# An antibody Fv against a Pleodorina starrii pherophorin domain

A phenylalanine on a target loop, ringed by heavy-chain side chains, is the landmark of this site. It belongs to a pherophorin domain-containing protein from Pleodorina starrii, and the surface around it is rich in arginine and lysine. The binder is an antibody Fv.

Target sequence: MTSPVGPVNTTSVDDSFCFRVAAMGGSTGELGGVAGPCSNMTVNTIEMNINPSCVLEKPKAIRKATINGVRVFPYYSQKVWNGDTYGILGFSRLTDHFPVVPPSGGLYLCLAMSRSSSSSCGIPRGLCFGPSCVYSLFNNEVTCCPASEAALG

Starting design: VH: EVKLVESGGGLVQPGGSLRLSCATSGFTFSKYNMAWVRQPPGKALEWLAFIQQEKYGETTDYSASVKGRFTISRDNSQSILYLQMNTLRAEDSATYYCARAREDSTELDYWGQGTLVTVSA VL: QVLMTQTPLSLPVSLGDQASISCRSSQSLQDDYTYLLAEWYLQKPGQSPKLLIYKNSNRFSGVPDRFSGSGSGTDFTLKISRVEAEDLGVYYCFQANLDPYTFGGGTKLEIK

Predicted complex (target, then binder):
Amino acid sequence: MTSPVGPVNTTSVDDSFCFRVAAMGGSTGELGGVAGPCSNMTVNTIEMNINPSCVLEKPKAIRKATINGVRVFPYYSQKVWNGDTYGILGFSRLTDHFPVVPPSGGLYLCLAMSRSSSSSCGIPRGLCFGPSCVYSLFNNEVTCCPASEAALG
Amino acid sequence: EVKLVESGGGLVQPGGSLRLSCATSGFTFSKYNMAWVRQPPGKALEWLAFIQQEKYGETTDYSASVKGRFTISRDNSQSILYLQMNTLRAEDSATYYCARAREDSTELDYWGQGTLVTVSA
Amino acid sequence: QVLMTQTPLSLPVSLGDQASISCRSSQSLQDDYTYLLAEWYLQKPGQSPKLLIYKNSNRFSGVPDRFSGSGSGTDFTLKISRVEAEDLGVYYCFQANLDPYTFGGGTKLEIK
């Protein structure tokens, strides 16, 4: 998953930011940097580590999400790890839309993010808690779970 | 048996308000995205509002024609979808449909029979 | 707002004919990472709409295989290979990719 491109598709209330998920096909792709059996994995779930305050915010700063124009729905959770609380933003059941490895142009996860949010959750740097978004990808069987970072610029 | 039954329609004066209800049964209501769609007599369908399921934070979307005047809401404990319609205009006269989105999607797979709203002086 | 323009407005056919209905979006949105997907609904006289096709070409459960959908860019098409009496009614295309979500104006399929 690459650095987000945006804002794009700006409306009076929202700016969209898009993350590209590229096919790994055994080439030098950047999907989690994992070689071997996971380099050509089917992506069923994308999870991003987010600021835990963004999990509890109402209304949510993310108003709409799409992958290649297909509407997908974010779920939110919190996890405690080493005494720290982390927010999770996730998208699951992606293989219902894309049952094979992402197309040659890749999969683009686009988030329409509200400018009216009173917190910084309405921009990627505030959502992802710092200079990068930590993310994990999962296949259907959860036998592949590569993780990496998408720099925010 | 998935069922959606709209109610609360009727005759109202311009500038008035109505609250439509959609009683649902035959599915776990809180696990589905829901929508309101209207159809003026003899005219095309018009999407009005969408509300996400409980898991996705119940975020709402509105068409430009009703944003600021209409409010979509849901009561997951009673399995009822609502549409609060304020500042009604003659062009709001239509049959109003409650619809369920297909699992984790926006495609409207089950629709109610509709309730008629007439805005007339 | 994305306008979905359907043609024709009325399509008279004989039973057994092939029918083709077009839907065109007002915005290309053909950048490298976003494109529109159409849905198709049939409203028979006196009935609520029913889902036929989603994501351009996927038939909903129970929809006969004589219905097929296609599309790319701004152009979307619904085809009926052999029209039957039960297929009569008004067909609507729909997009739920860009806010606000929009229906086409409808195409009435009728027997001539």

All structures and outcomes here are computed rather than measured, so experiments could tell a different story. Binder residues are labelled heavy or light, and the rest are the target's. Numbering runs sequentially along each chain and follows no antibody scheme.

At the outset, heavy N33, F50, Q52, Y56 and T106 surround that phenylalanine, target F73. Heavy D61 pairs with target R71, while the light chain reaches from target K64 to H97 and Y108. Each mutant is built on the incumbent, the best design so far, and judged against it.

## Light D99I

Light D99, in CDR-L3, makes a salt bridge with target K64 and is replaced by isoleucine. The predicted effect is unfavorable for binding, and the starting design stays. The mutant cannot be placed on the target with confidence. The likely cost is that a hydrocarbon side chain offers the lysine no countercharge.

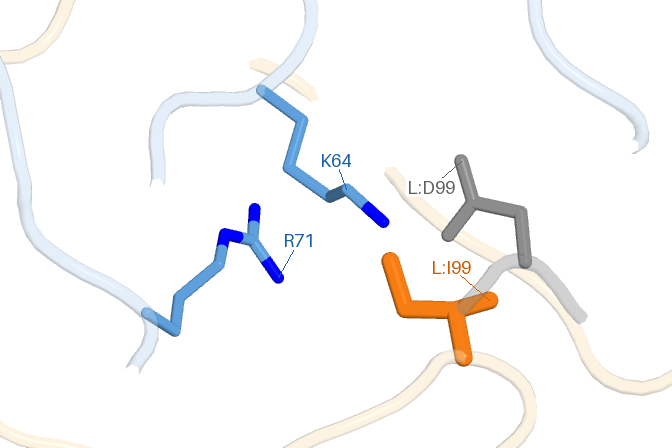
Light D99I beside target K64 and R71, with the old side chain gray, the new one orange and target residues blue. The close-ups each come from a single predicted structure, whose polar contacts are dashed; the text follows the consensus of the predictions, so the two can differ.

## Heavy D104N

Heavy D104, in CDR-H3, forms a salt bridge with target R93, as does its neighbor heavy E103. Swapped into the incumbent, asparagine at heavy 104 greatly boosts predicted binding, and the substitution is carried forward.

The asparagine lies against R93 and makes a backbone hydrogen bond to target H97, while heavy F50 picks up contact with target R71. One acid may be enough for R93. A neutral amide of the same size probably sits more comfortably near target D96, which is itself negative.

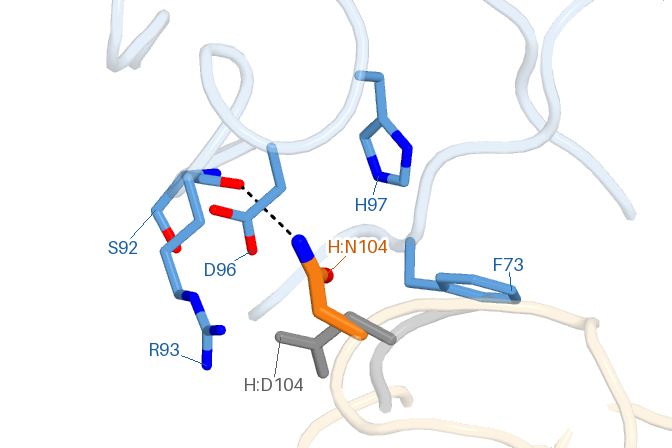
Heavy D104N with target F73, S92, R93, D96 and H97.

## Heavy F50I

Heavy F50, in CDR-H2, now rests against both R71 and F73 of the target. Upon substitution with isoleucine, the complex is predicted to form far less readily, so the phenylalanine stays. No reliable pose emerges. A shorter, branched side chain presumably cannot supply the broad, flat face that suits an arginine and an aromatic ring.

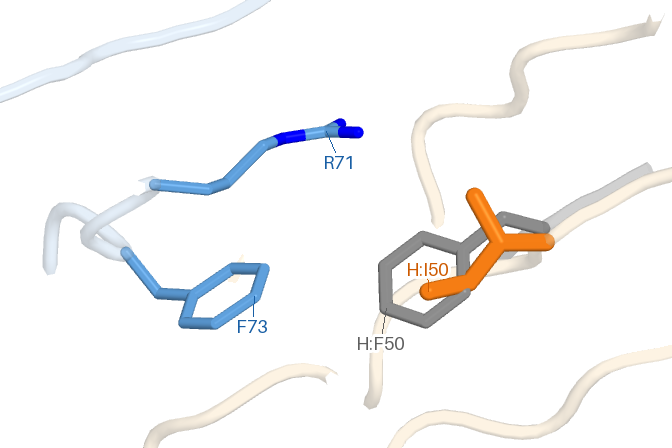
Heavy F50I with target R71 and F73.

## Heavy Y56R and heavy T59S

In CDR-H2, heavy Y56 lies across target F73, P74 and Y75, and heavy T59 touches target R63. The mutant with arginine and serine in their places is expected to bind far more weakly than the incumbent and is set aside.

Its placement is uncertain. Arginine brings positive charge toward an already basic surface, and serine gives up a methyl group near R63. Either could hurt, and their effects cannot be separated here.

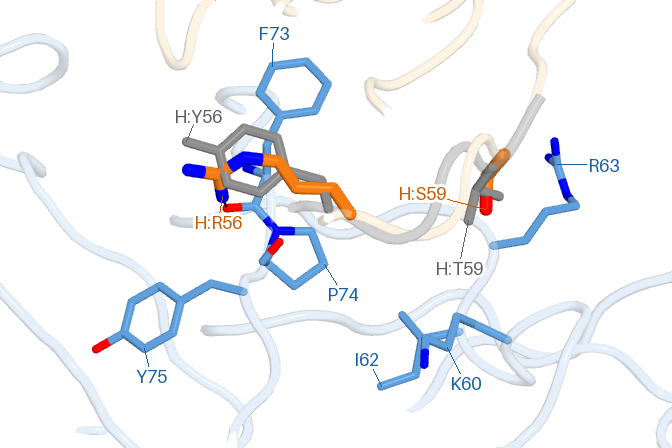
Heavy Y56R and heavy T59S with target R63, F73, P74 and Y75.

## Heavy E103W

Heavy E103, in CDR-H3, lies along target R93 and forms a salt bridge with it. With tryptophan there, modelled binding trails that of the incumbent by a wide margin, and the glutamate is kept.

The indole only grazes R93. Light N97 gains a backbone hydrogen bond to target K64, but heavy N104 loses its bond to target H97, heavy N33 leaves target F73, and heavy F50 leaves target R71. Removing the remaining acid from R93, and adding bulk, seems to disturb the interface well beyond this position.

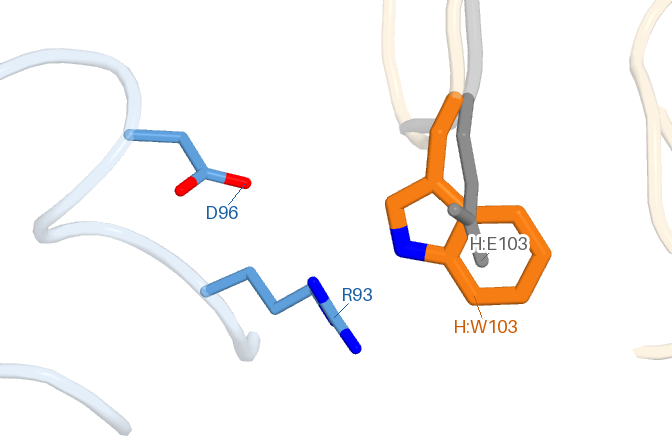
Heavy E103W with target R93 and D96.

## Light K55L and light D99Q

Light K55, in CDR-L2, leans on target H97 and hydrogen-bonds to it, while light D99 pairs with target K64. The binder takes leucine and glutamine at these positions, and its predicted affinity falls sharply. Neither is retained.

There is no trustworthy pose to inspect, but leucine's side chain cannot hydrogen-bond and glutamine cannot form a salt bridge. The result fits the earlier suggestion that light 99 needs its charge, though the leucine may share the blame.

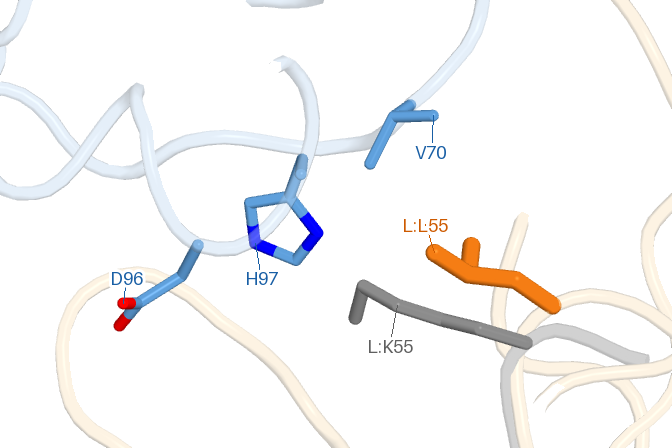
Light K55L with target V70, D96 and H97.

## Heavy Q52W and light Y101H

Heavy Q52, which touches target F73 from CDR-H2, becomes tryptophan. Light Y101, which hydrogen-bonds to target R71 from CDR-L3, becomes histidine. The computed effect is strongly unfavorable for binding, and the incumbent stands.

The tryptophan contacts target F73 and P74, and the histidine keeps the bond to R71. Other contacts appear, including a hydrogen bond from heavy K55 to target S92. Meanwhile heavy F50, Y56 and T59 lose their respective contacts with target R71, P74 and R63. The indole may crowd its neighbors, but this mixed picture does not clearly explain so large a drop.

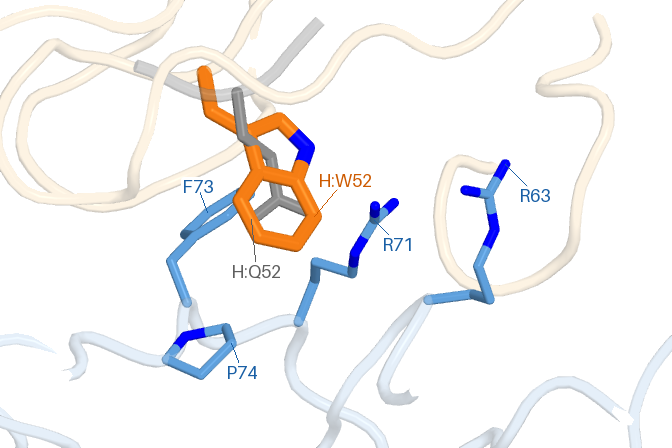
Heavy Q52W with target R63, R71, F73 and P74.

## Heavy N33K

Heavy N33, in CDR-H1, sits against target F73. Placed in the incumbent, a lysine here severely impairs predicted binding and is dropped. The complex has no well-defined pose. A long, positive side chain probably fits poorly beside the ring, particularly with target R71 nearby.

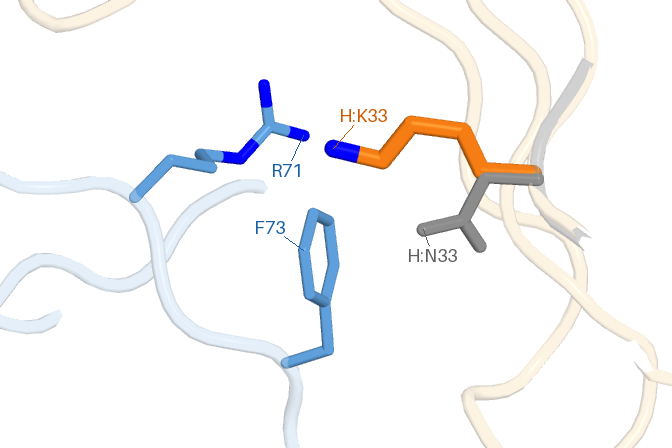
Heavy N33K, laid onto the earlier design's pose, with target R71 and F73.

## Heavy N33S and light N97D

Serine replaces heavy N33 beside target F73, and aspartate replaces light N97, which hydrogen-bonds from CDR-L3 to the backbone of target G69. Upon these substitutions, the complex is expected to form much less readily, and both asparagines stay.

The binding geometry is again unresolved. Serine may be too short to reach F73, and if light N97 donates its hydrogen bond to a carbonyl, aspartate could not take over that job. Neither explanation is tested alone.

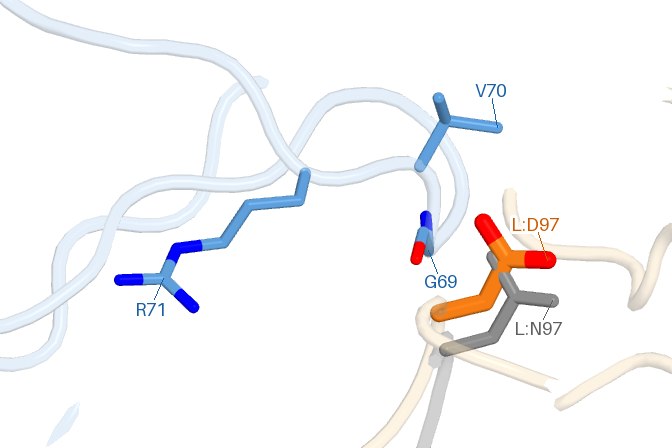
Light N97D, laid onto the earlier design's pose, with target G69, V70 and R71.

## Heavy Q52E and light Y33F

Heavy Q52, next to target F73, becomes glutamate, and light Y33, which meets target Y108 from CDR-L1, becomes phenylalanine. This mutant is predicted to bind more strongly than the incumbent and takes its place, so both substitutions join heavy D104N.

Heavy E52 keeps the F73 contact and adds a salt bridge to target R71. Light F33 touches target C18 as well as Y108, although heavy Y56 loses target P74 and Y75. Both substitutions roughly preserve shape, one adding charge beside an arginine and the other shedding a hydroxyl at a fairly nonpolar patch. Either or both could account for the gain.

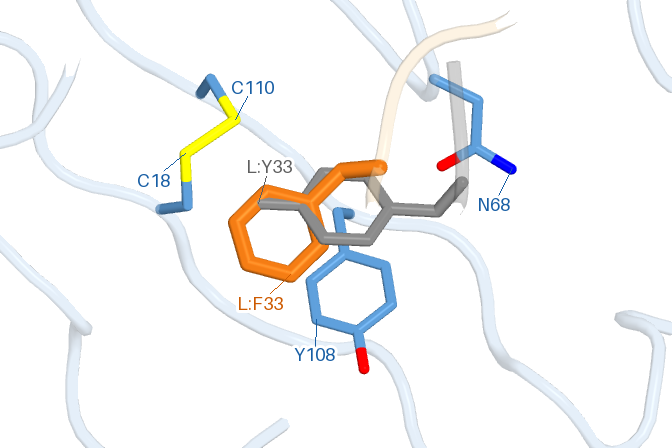
Light Y33F with target C18, N68, Y108 and C110.

## Heavy T59Y and light F33T

Heavy T59, against target R63, becomes tyrosine, and light F33, against target C18 and Y108, becomes threonine. Predicted binding falls far behind that of the incumbent, and the pair is discarded.

The tyrosine still meets R63, but the threonine finds no lasting contact and the pose shifts. Heavy Y56 gains packing and a hydrogen bond at target P74, and heavy T106 reaches target F73. However, heavy N33, F50 and E103 lose packing against target F73, R71 and R93, respectively. Losing the light-chain ring may remove an anchor, or the added tyrosine may push the Fv aside.

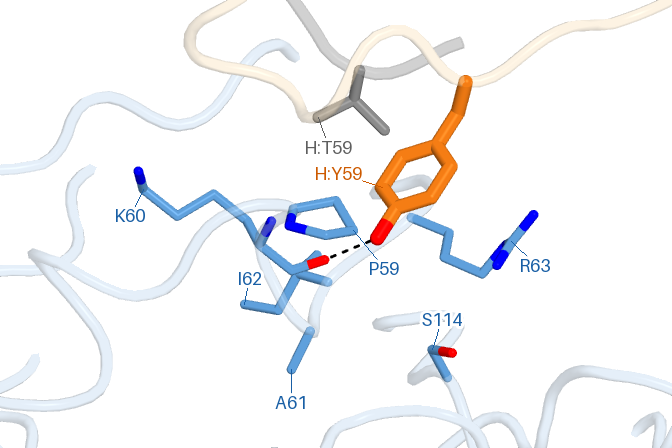
Heavy T59Y with target K60, I62 and R63 among the surrounding residues.

## Heavy N33H and light L37Y

Heavy N33 contacts target F73, while light L37, in CDR-L1, only brushes target V70. The binder takes histidine and tyrosine at these positions, and its computed affinity falls, leaving the incumbent in place.

The histidine keeps the F73 contact, and the tyrosine settles against V70. Heavy Y56 regains target P74 and Y75, but heavy E103 loses its packing against target R93. The larger rings may trade a useful contact for less useful ones, though the contacts do not settle the matter.

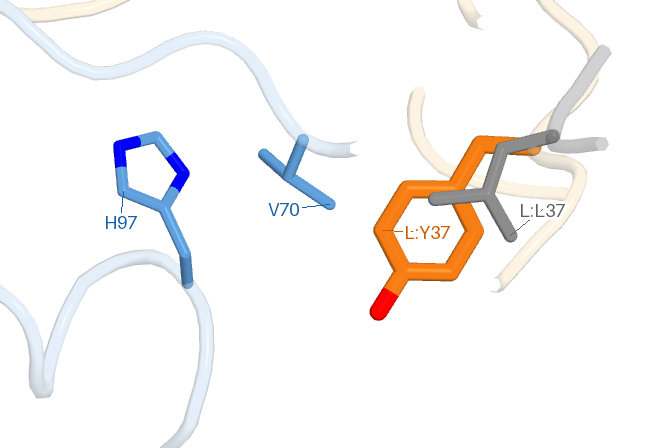
Light L37Y with target V70 and H97.

## Heavy T106L

Heavy T106, in CDR-H3, rests on target R71 and is replaced by leucine. The modelled effect is highly unfavorable for binding, so the threonine stays. Leucine reaches both R71 and F73 of the target, but heavy F50 loses its contact with R71. The extra bulk may displace a better interaction than the one it creates.

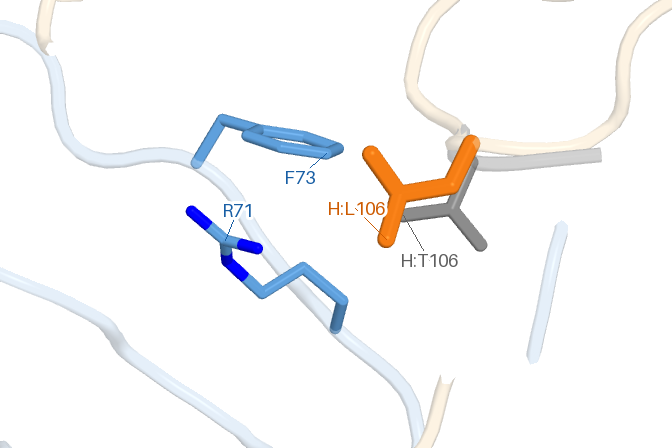
Heavy T106L with target R71 and F73.

## Heavy Y56E

Heavy Y56 at this point contacts target F73. Introduced into the incumbent, glutamate here impairs predicted binding and is not kept. It still touches F73 but gains no salt bridge. An aromatic ring is probably the better partner for the phenylalanine, which also fits the result for the mutant carrying heavy Y56R.

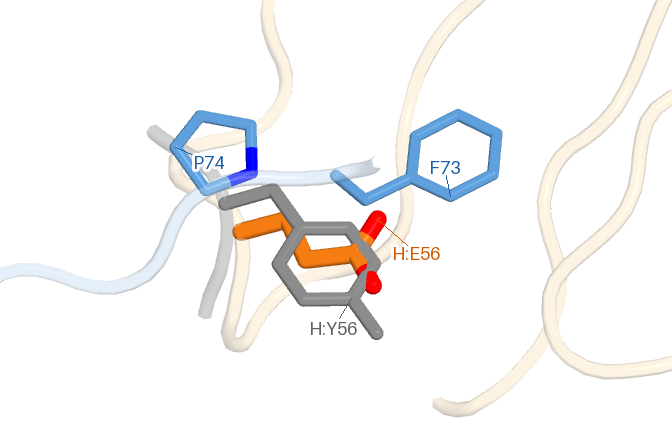
Heavy Y56E with target F73 and P74.

## The resulting design and what the target wants

The best design carries heavy Q52E, heavy D104N and light Y33F. It is predicted to bind far better than the starting Fv, with moderate confidence in the modelled interface.

Final design: VH: EVKLVESGGGLVQPGGSLRLSCATSGFTFSKYNMAWVRQPPGKALEWLAFIEQEKYGETTDYSASVKGRFTISRDNSQSILYLQMNTLRAEDSATYYCARARENSTELDYWGQGTLVTVSA VL: QVLMTQTPLSLPVSLGDQASISCRSSQSLQDDFTYLLAEWYLQKPGQSPKLLIYKNSNRFSGVPDRFSGSGSGTDFTLKISRVEAEDLGVYYCFQANLDPYTFGGGTKLEIK

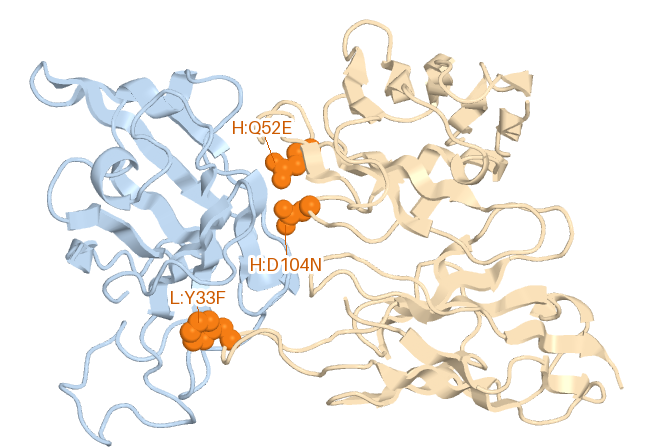
The whole final complex, with the target pale blue, the binder pale orange and the side chains that differ from the start as orange spheres.

The predictions favor a close fit around target F73 and R71, with aromatic rings at heavy 50 and 56 and compact polar side chains at heavy 33 and 106. They favor acids that have a definite partner: heavy E52 and D61 for target R71, heavy E103 for target R93, and light D99 for target K64. At heavy 104 they prefer a neutral amide, the only gain traced to a single substitution. In the final model, that asparagine hydrogen-bonds with target D96, H97 and the backbone of R93.

The favored light chain puts a phenylalanine at position 33 against target C18 and Y108. It also keeps hydrogen bonds from light K55, N97 and Y101 to target H97, G69 and R71, respectively, although these light positions are changed only in paired substitutions.

The predictions argue against extra bulk around target F73 and R71, new positive charge facing this basic surface, and acids with no partner in reach. Substitutions that keep a side chain's shape while matching its charge and polarity to the local surface fare best.